# Reading a nanobody interface on a bacterial ASCH domain

The surface this nanobody covers is a patch of strands, loops and a helical stretch on a bacterial ASCH domain-containing protein, where arginines lie among aromatic rings. All the structures and binding effects described here come from prediction, and none has been measured.

The target sequence: MRDVYPKRKGDGSLFIPLRTEFFDQFRAGTKREEFRPYGPRWNERTCKPGRKVTLSRGYSRDRLKGKVAGFRVDENPIALPGWLECYGEGGKAACIEIEL

The starting nanobody: QVQLVESGGGLVQAGGSLRLSCAASGSVSRVLEYGWYRQAPGKERELVAAIMARDGSTYYADSVKGRFTISRDNAKNTVYLQMNSLKPEDTAVYYCAAGYDMGYFDYWGQGTQVTVSS

Predicted structure:
């Protein structure tokens, strides 16, 4: 299999699928940062301030549109909301601030 | 670094059932999500179902809701797709996939053919 990523029809925005609870928190305004494994997909080049962002409620068609407002790396992300549950111990987090 | 081997495909009559299996090996402790995709001839590959490895939460495409069930046996590192009430439009090669990052799949199996005859 040559494809290492799921095919998606994109609009050039940074596409971020979210667990339902985190999507709902963005919609409600109580969450402003998404946390992803720092690396080739999530880094300073892919998450530049001003880049358009599309958030999805899981794999559904429900979408929120926004932009990258900021980016930082957390070297020890275990305390970040949801990090341990999703990714376990180890690694660094790309902390992507998103403005809707 | 993750190997995925599908089995359980075959020929089945419409209305029948099949259970696909996907045995995962290698660096499986870091896998965040498993998925089943399918690709019919001349069509783009589509996500059918997905399951989060740590908490078991699931996703289903609308076309299979109520008919297909994804599940996982943690002890065996095996992911299943139970397919009931099969229709000719379910005919496709079914691929198991795994990823370290939600919404993105980095590893793929070779695929298993499912053919549903009328």
């Amino acid at each position: 299999m040559r494809d290492v990523y799921p095919k998606r029809k994109g609009d050039g925005s940074l596409f971020i699928p979210l667990r339902t609870e985190f999507f709902d928190q963005f919609r409600a305004g109580t969450k402003r940062e998404e946390f992803r494994p720092y690396g080739p997909r999530w880094n300073e080049r892919t998450c530049k301030p001003g880049r358009k962002v599309t958030l999805s409620r899981g794999y559904s068609r429900d979408r929120l549109k926004g932009k990258v407002a900021g980016f930082r790396v957390d070297e020890n992300p275990i305390a970040l909301p949801g990090w341990l549950e999703c990714y376990g111990e180890g690694g660094k987090a790309a902390c992507i601030e998103i403005e809707l | 670094q993750v190997q995925l081997v599908e089995s359980g495909g075959g020929l089945v009559q419409a209305g029948g059932s099949l259970r696909l299996s996907c045995a995962a090996s290698g660096s499986v402790s870091r896998v965040l999500e498993y998925g089943w995709y399918r690709q019919a001839p001349g069509k783009e590959r589509e996500l059918v179902a997905a399951i989060m490895a740590r908490d078991g939460s699931t996703y289903y495409a609308d076309s299979v809701k109520g008919r297909f069930t994804i599940s996982r046996d943690n002890a065996k590192n095996t992911v299943y797709l139970q397919m009931n009430s099969l229709k000719p439009e379910d005919t496709a090669v079914y691929y198991c996939a795994a990823g370290y990052d939600m919404g993105y799949f980095d590893y793929w199996g070779q695929g298993t053919q499912v053919t549903v005859s009328s």

Residues are numbered sequentially along each chain, without an antibody numbering scheme. Every swap is in the binder, and each mutant is compared with the parent sequence, meaning the best design so far.

At the start, the binder's CDR3 loop supplies much of the contact. Its Asp101 and Asp106 pair with target arginines, while Met102 and Tyr104 rest against the target's Pro17. Both chains have a Tyr59, and these rings touch.

## 1. Positions 33, 100 and 101

What follows from changing glutamate 33 to methionine, tyrosine 100 to phenylalanine and aspartate 101 to alanine? The mutant underperforms badly in silico, with no reliable placement on the target.

In the parent sequence, Asp101 forms salt bridges with the target's Arg36 and Arg41 and hydrogen bonds with its Trp42 and Tyr87. Alanine can do neither. Methionine likewise gives up Glu33's hydrogen bond to the target's Tyr59. These losses probably matter more than the swap at Tyr100, which only grazes the target.

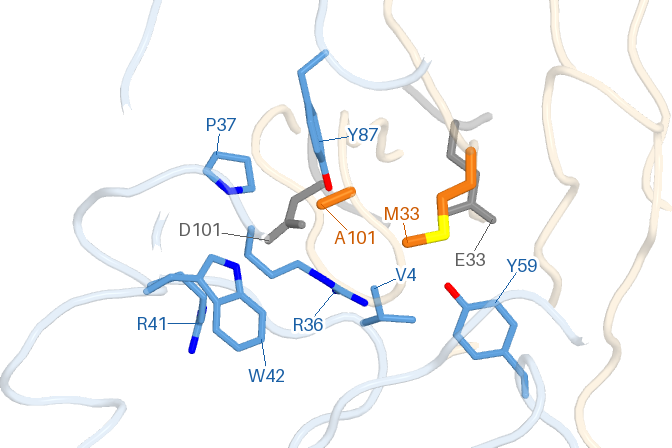
Aspartate 101 to alanine and glutamate 33 to methionine, with old side chains in gray, new ones in orange and target residues, including Arg36, Arg41 and Tyr59, in blue. The close-ups each come from a single predicted structure, whose polar contacts are dashed; the text follows the consensus of the predictions, so the two can differ.

## 2. Positions 100, 105 and 106

How does the design fare with tyrosine 100 to phenylalanine, phenylalanine 105 to glycine and aspartate 106 to threonine? It ranks lower, and its position on the target becomes uncertain.

Neutral threonine cannot replace Asp106's salt bridge to the target's Arg41. Phe105 makes little contact, but glycine there may loosen CDR3.

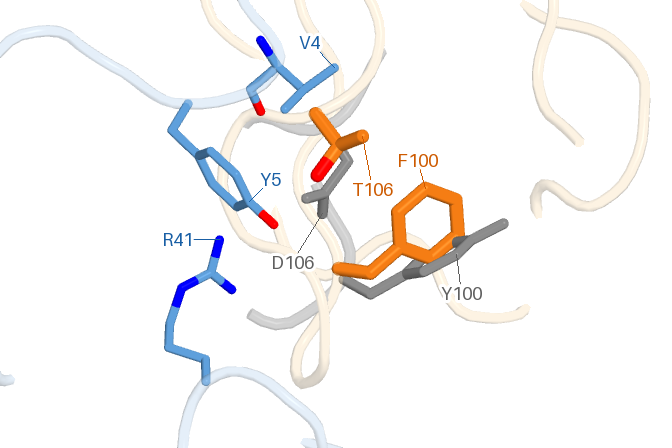
Aspartate 106 to threonine and tyrosine 100 to phenylalanine, overlaid on the parent's pose near target Val4, Tyr5 and Arg41.

## 3. Positions 59, 103 and 105

What about tyrosine 59 to valine, glycine 103 to aspartate and phenylalanine 105 to glycine? This mutant ranks far lower and finds no convincing pose.

The backbone of the binder's Gly103 hydrogen bonds to the target's Arg8 and Tyr59, an approach that a side chain might obstruct. Valine also removes the binder's ring from against the target's Tyr59.

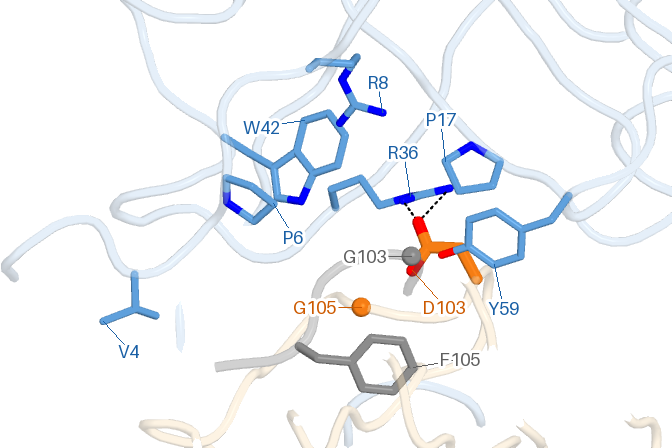
Glycine 103 to aspartate and phenylalanine 105 to glycine, with target Arg8, Pro17 and Tyr59.

## 4. Positions 32, 54 and 55

Where do leucine 32 to phenylalanine, arginine 54 to leucine and aspartate 55 to serine leave the design? It outperforms the parent sequence by a wide margin in silico, and all three swaps carry forward.

Phe32 in CDR1 keeps leucine's contacts with the target's Cys86 and Tyr87. In CDR2, Leu54 settles against that same Tyr87, where arginine only skimmed the neighboring residues. Ser55 gives up a salt bridge to the target's Arg19 but removes a negative charge beside its Glu85. Added nonpolar contact and reduced repulsion plausibly contribute, though no swap is tested alone.

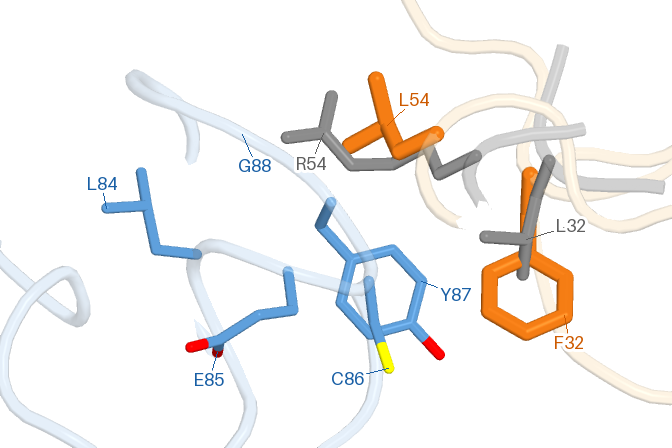
Arginine 54 to leucine and leucine 32 to phenylalanine, beside target Glu85, Cys86 and Tyr87.

## 5. Positions 30, 54 and 104

What comes of arginine 30 to histidine, leucine 54 to isoleucine and tyrosine 104 to isoleucine? The mutant falls far lower in the ranking.

The binder's Tyr104 lies against the target's Val4, Pro17, Arg41 and Trp42 and hydrogen bonds to the backbone of Phe15. Isoleucine retains only the Arg41 contact, and the binder's Asp101 loses its salt bridge to that arginine. Since Ile54 still reaches the target's Tyr87 and position 30 is peripheral, the missing ring is the likeliest cause.

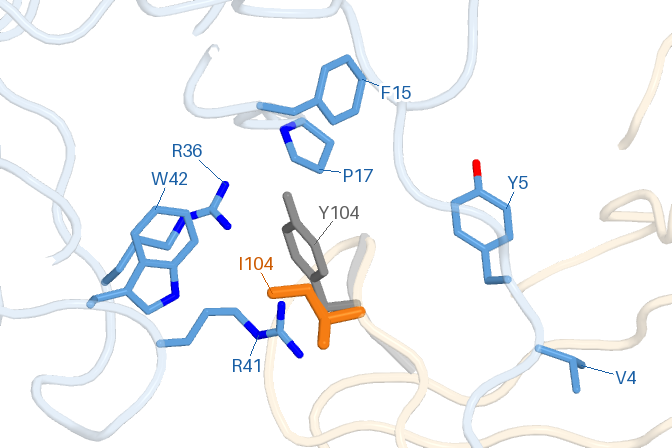
Tyrosine 104 to isoleucine, among target Phe15, Pro17, Arg41 and Trp42.

## 6. Positions 33 and 55

How do glutamate 33 to lysine and serine 55 to threonine compare? They underperform sharply in silico, leaving no dependable model of the complex.

Lysine reverses the charge of a residue that hydrogen bonds to the target's Tyr59, and a positive group may be unwelcome on this arginine-rich surface. Threonine is the milder change, at a position only brushing the target's Glu85.

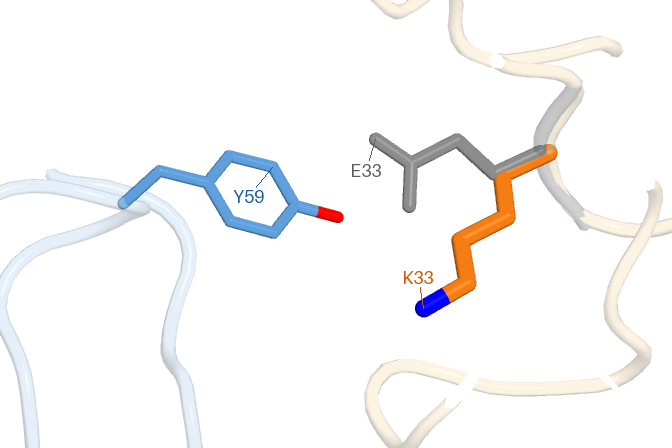
Glutamate 33 to lysine, overlaid on the parent's pose beside target Tyr59.

## 7. Positions 32 and 101

What happens with phenylalanine 32 to tyrosine and aspartate 101 to tyrosine? The design ranks far lower, and no pose emerges with confidence.

The binder's Asp101 pairs with the target's Arg41 and hydrogen bonds to its Trp42. A bulky neutral ring cannot supply the charge and may not fit. Any effect of the new hydroxyl at position 32, near the target's Cys86 and Tyr87, cannot be separated out.

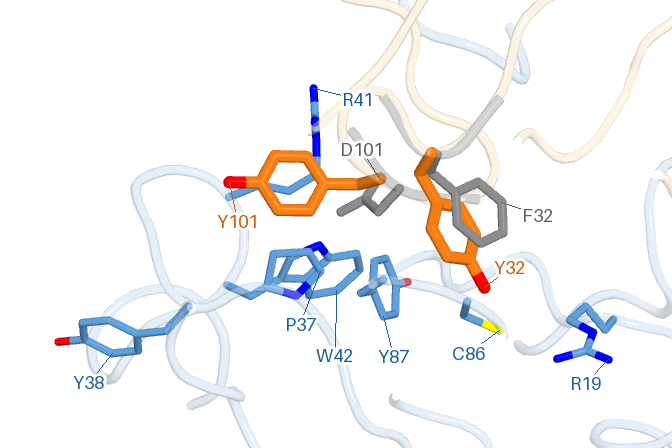
Aspartate 101 to tyrosine and phenylalanine 32 to tyrosine, overlaid on the parent's pose with target Arg41, Trp42, Cys86 and Tyr87.

## 8. Positions 32 and 103

And phenylalanine 32 to proline with glycine 103 to serine? This pair underperforms heavily in silico and cannot be placed reliably.

Proline restricts the backbone and may distort CDR1 where it meets the target's Cys86 and Tyr87. Serine adds a side chain where the binder's backbone hydrogen bonds to the target's Tyr59. Either could disturb the fit.

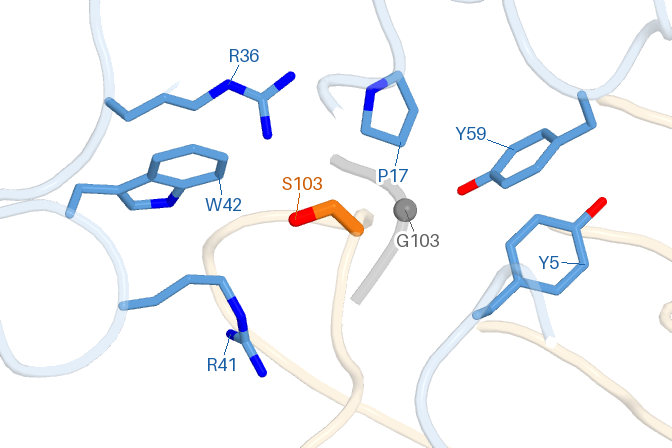
Glycine 103 to serine, overlaid on the parent's pose near target Pro17, Arg36 and Tyr59.

## 9. Positions 32 and 102

What do phenylalanine 32 to alanine and methionine 102 to leucine bring? The mutant ranks higher and becomes the parent sequence.

Met102 lies against the target's Pro17, Leu18, Gly58 and Tyr59. Leucine instead meets its Arg19, Cys86 and Tyr87, keeping the backbone hydrogen bond to Arg36 and adding one to Tyr87. Ala32 still touches the target's Tyr87 but leaves Cys86, so the smaller residue may make room for leucine. The gain comes even though the binder's Gly103 loses its hydrogen bond to the target's Tyr59.

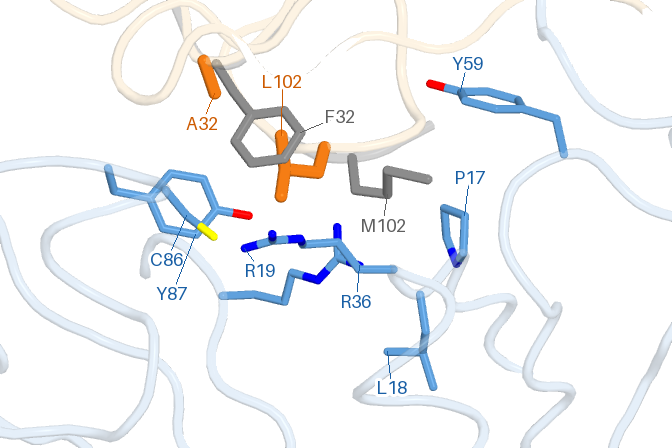
Methionine 102 to leucine and phenylalanine 32 to alanine, with target Pro17, Arg19, Arg36, Cys86 and Tyr87.

## 10. Positions 30, 50 and 106

How does the design respond to arginine 30 to glutamate, alanine 50 to glycine and aspartate 106 to proline? It drops far lower in the ranking, without a trustworthy pose.

The binder's Arg30 and Ala50 offer little direct contact. Proline at 106 is the stronger suspect, since it removes the charge paired with the target's Arg41 and constrains the base of CDR3.

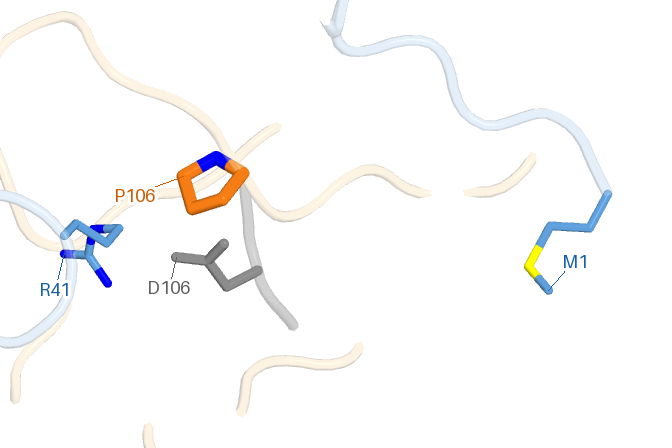
Aspartate 106 to proline, near target Met1 and Arg41.

## 11. Positions 50, 54 and 104

What is the result of alanine 50 to serine, leucine 54 to phenylalanine and tyrosine 104 to tryptophan? The mutant outperforms the parent sequence in silico and takes its place, with all three swaps retained.

Phe54 keeps contact with the target's Tyr87 and extends to Gly88. Trp104 gives up tyrosine's hydrogen bond and its contact with the target's Trp42, but lies against Phe15, Pro17 and Arg41. Broad rings suit proline and arginine surfaces, which may explain the gain. Ser50, like alanine, hardly reaches the target's Tyr59.

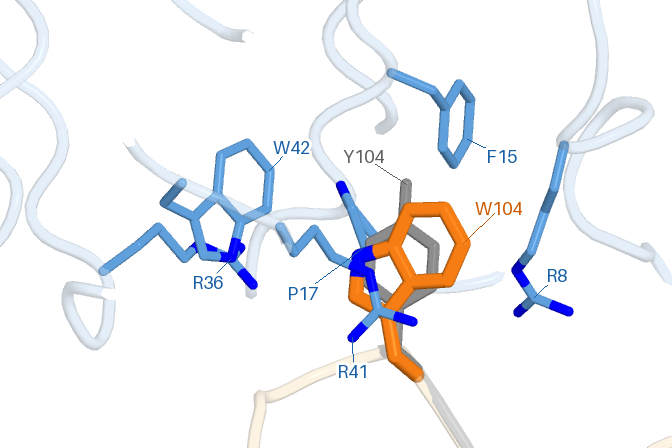
Tyrosine 104 to tryptophan, among target Phe15, Pro17, Arg41 and Trp42.

## 12. Positions 54, 55 and 103

Where does a mutant with phenylalanine 54 to asparagine, serine 55 to arginine and glycine 103 to valine land? It ranks far lower, with its placement unresolved.

Asparagine removes the ring covering the target's Tyr87 and Gly88. Arginine could in principle pair with the target's Glu85, but no benefit shows here. Valine may crowd the spot where glycine passes the target's Tyr5, Pro17 and Tyr59.

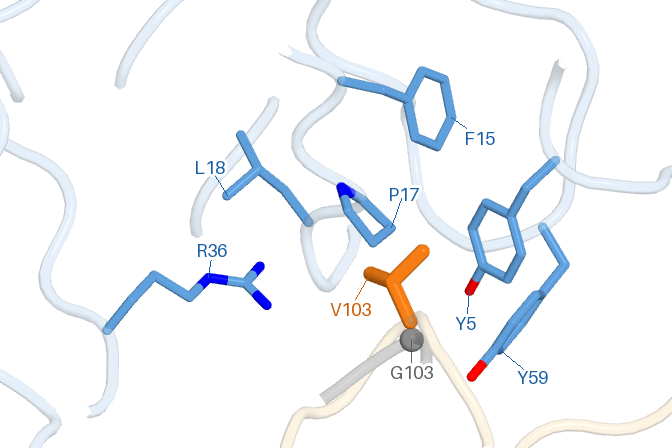
Glycine 103 to valine, overlaid on the parent's pose near target Tyr5, Pro17 and Tyr59.

## 13. Positions 100, 101 and 102

What follows from tyrosine 100 to alanine, aspartate 101 to glutamate and leucine 102 to isoleucine? Together they underperform by a large margin in silico.

Glu101 keeps its links to the target's Arg41 and Trp42 but loses the salt bridge to Arg36 and the hydrogen bond to Tyr87, suggesting that length matters as well as charge. Ile102 preserves leucine's contacts, and position 100 stays marginal. Elsewhere the two Tyr59 rings separate, and a new salt bridge from the binder's Glu44 to the target's Arg61 does not compensate.

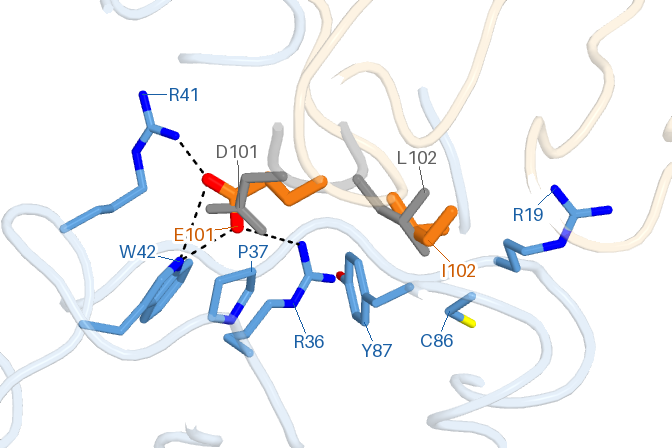
Aspartate 101 to glutamate and leucine 102 to isoleucine, with target Arg36, Arg41, Trp42 and Tyr87.

## 14. Positions 32, 103 and 104

How about alanine 32 to phenylalanine, glycine 103 to alanine and tryptophan 104 to aspartate? The design ranks far lower and has no credible pose.

Aspartate might attract the target's Arg41, but it cannot cover Phe15 and Pro17 as tryptophan does. Alanine adds bulk at position 103. Phe32 served in an earlier parent, though it may now compete with the binder's Leu102 for space.

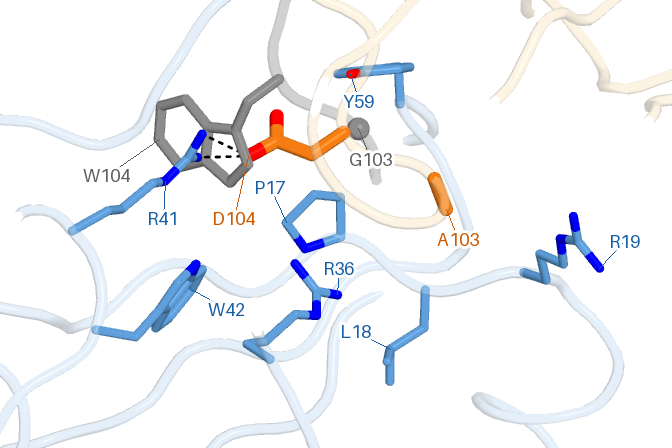
Tryptophan 104 to aspartate and glycine 103 to alanine, near target Pro17, Arg41 and Tyr59.

## 15. Positions 32 and 52

What do alanine 32 to valine and methionine 52 to valine do? In silico, the mutant underperforms severely.

Met52 in CDR2 spans the target's Arg19, Glu85 and Cys86, whereas the shorter valine reaches only Cys86. Val32 still touches the target's Tyr87, but the binder's Phe54 leaves that ring and meets Leu84. The lost reach and shifted packing probably outweigh new hydrogen bonds from the binder's Ser55 and Gly103.

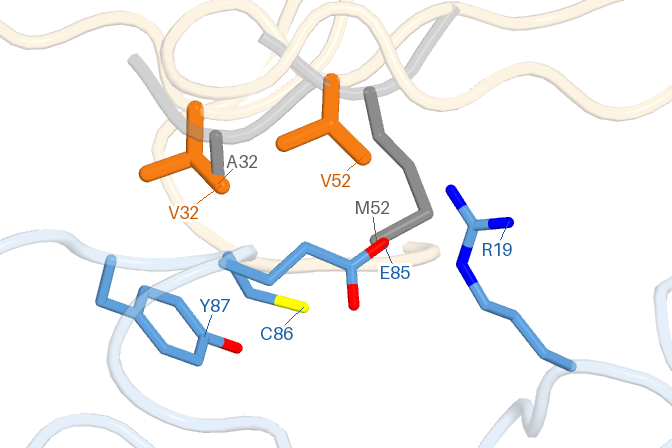
Methionine 52 to valine and alanine 32 to valine, beside target Arg19, Glu85, Cys86 and Tyr87.

## 16. Positions 52 and 106

How do methionine 52 to tryptophan and aspartate 106 to tryptophan fare? The pair ranks far lower than the parent sequence.

Trp52 touches the target's Arg19 and Cys86 but misses Glu85, perhaps because a rigid ring follows this surface less well than methionine. Trp106 only brushes the target's Arg41, and the salt bridge is gone.

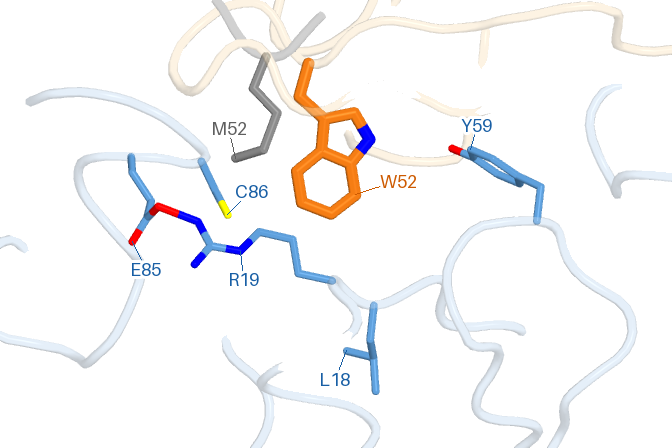
Methionine 52 to tryptophan, with target Arg19, Glu85 and Cys86.

## 17. Positions 57, 102 and 106

What comes of serine 57 to threonine, leucine 102 to isoleucine and aspartate 106 to glutamate? This mutant ranks lower.

Thr57 still skims the target's Arg19, Ile102 keeps leucine's interactions with Arg36, Cys86 and Tyr87, and Glu106 still pairs with Arg41. The contacts do not explain the decline.

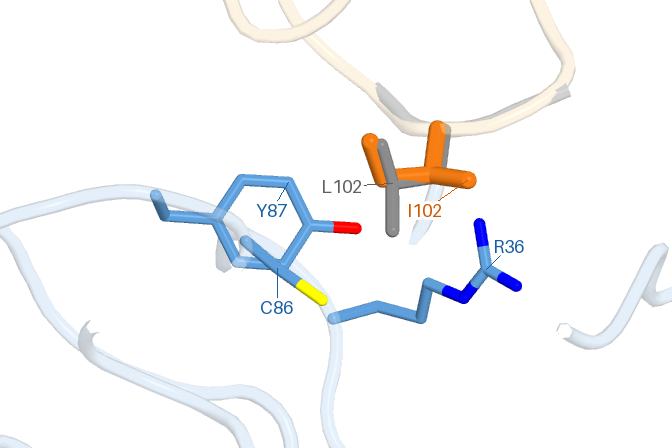
Leucine 102 to isoleucine, beside target Arg36, Cys86 and Tyr87.

## What this target asks of a binder

The best design overall is mutant 11, which ranks far higher than the starting nanobody and has a confidently predicted interface. It differs from the start at Ala32, Ser50, Phe54, Ser55, Leu102 and Trp104.

Its sequence: QVQLVESGGGLVQAGGSLRLSCAASGSVSRVAEYGWYRQAPGKERELVASIMAFSGSTYYADSVKGRFTISRDNAKNTVYLQMNSLKPEDTAVYYCAAGYDLGWFDYWGQGTQVTVSS

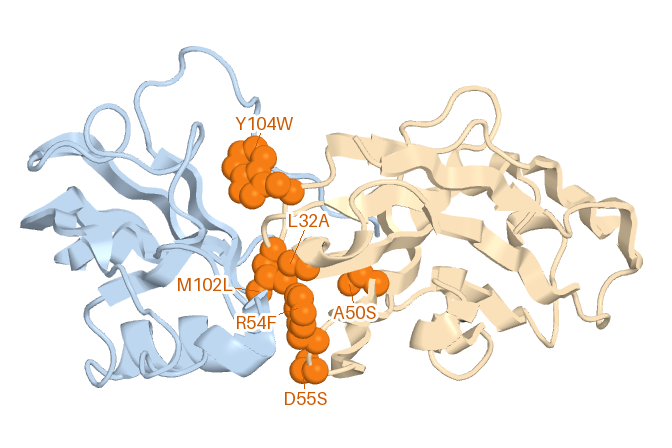
The whole final complex, with the target in pale blue, the binder in pale orange and the side chains that differ from the start as orange spheres.

Because the swaps come in groups, preferences at single positions are inferences. In CDR3, the predictions favor aspartate at 101 for the target's Arg36, Arg41, Trp42 and Tyr87, and aspartate at 106 for its Arg41. Between them they favor leucine at 102 against the target's Cys86 and Tyr87, glycine at 103, and a large aromatic ring at 104 over its Phe15, Pro17 and Arg41.

Around the target's helical stretch, the favored binder residues are alanine at 32 alongside Leu102, flexible methionine at 52, a hydrophobic side chain such as phenylalanine at 54, and small, neutral serine at 55. The target's Tyr59 is met by a hydrogen bond from the binder's Glu33 and by packing from its Leu47 and Tyr59.

The predictions argue against removing or lengthening either CDR3 aspartate, replacing Glu33 or Met52, adding a side chain at 103 and giving up the ring at 104. Even isoleucine for leucine at 102 appears only in mutants that rank lower.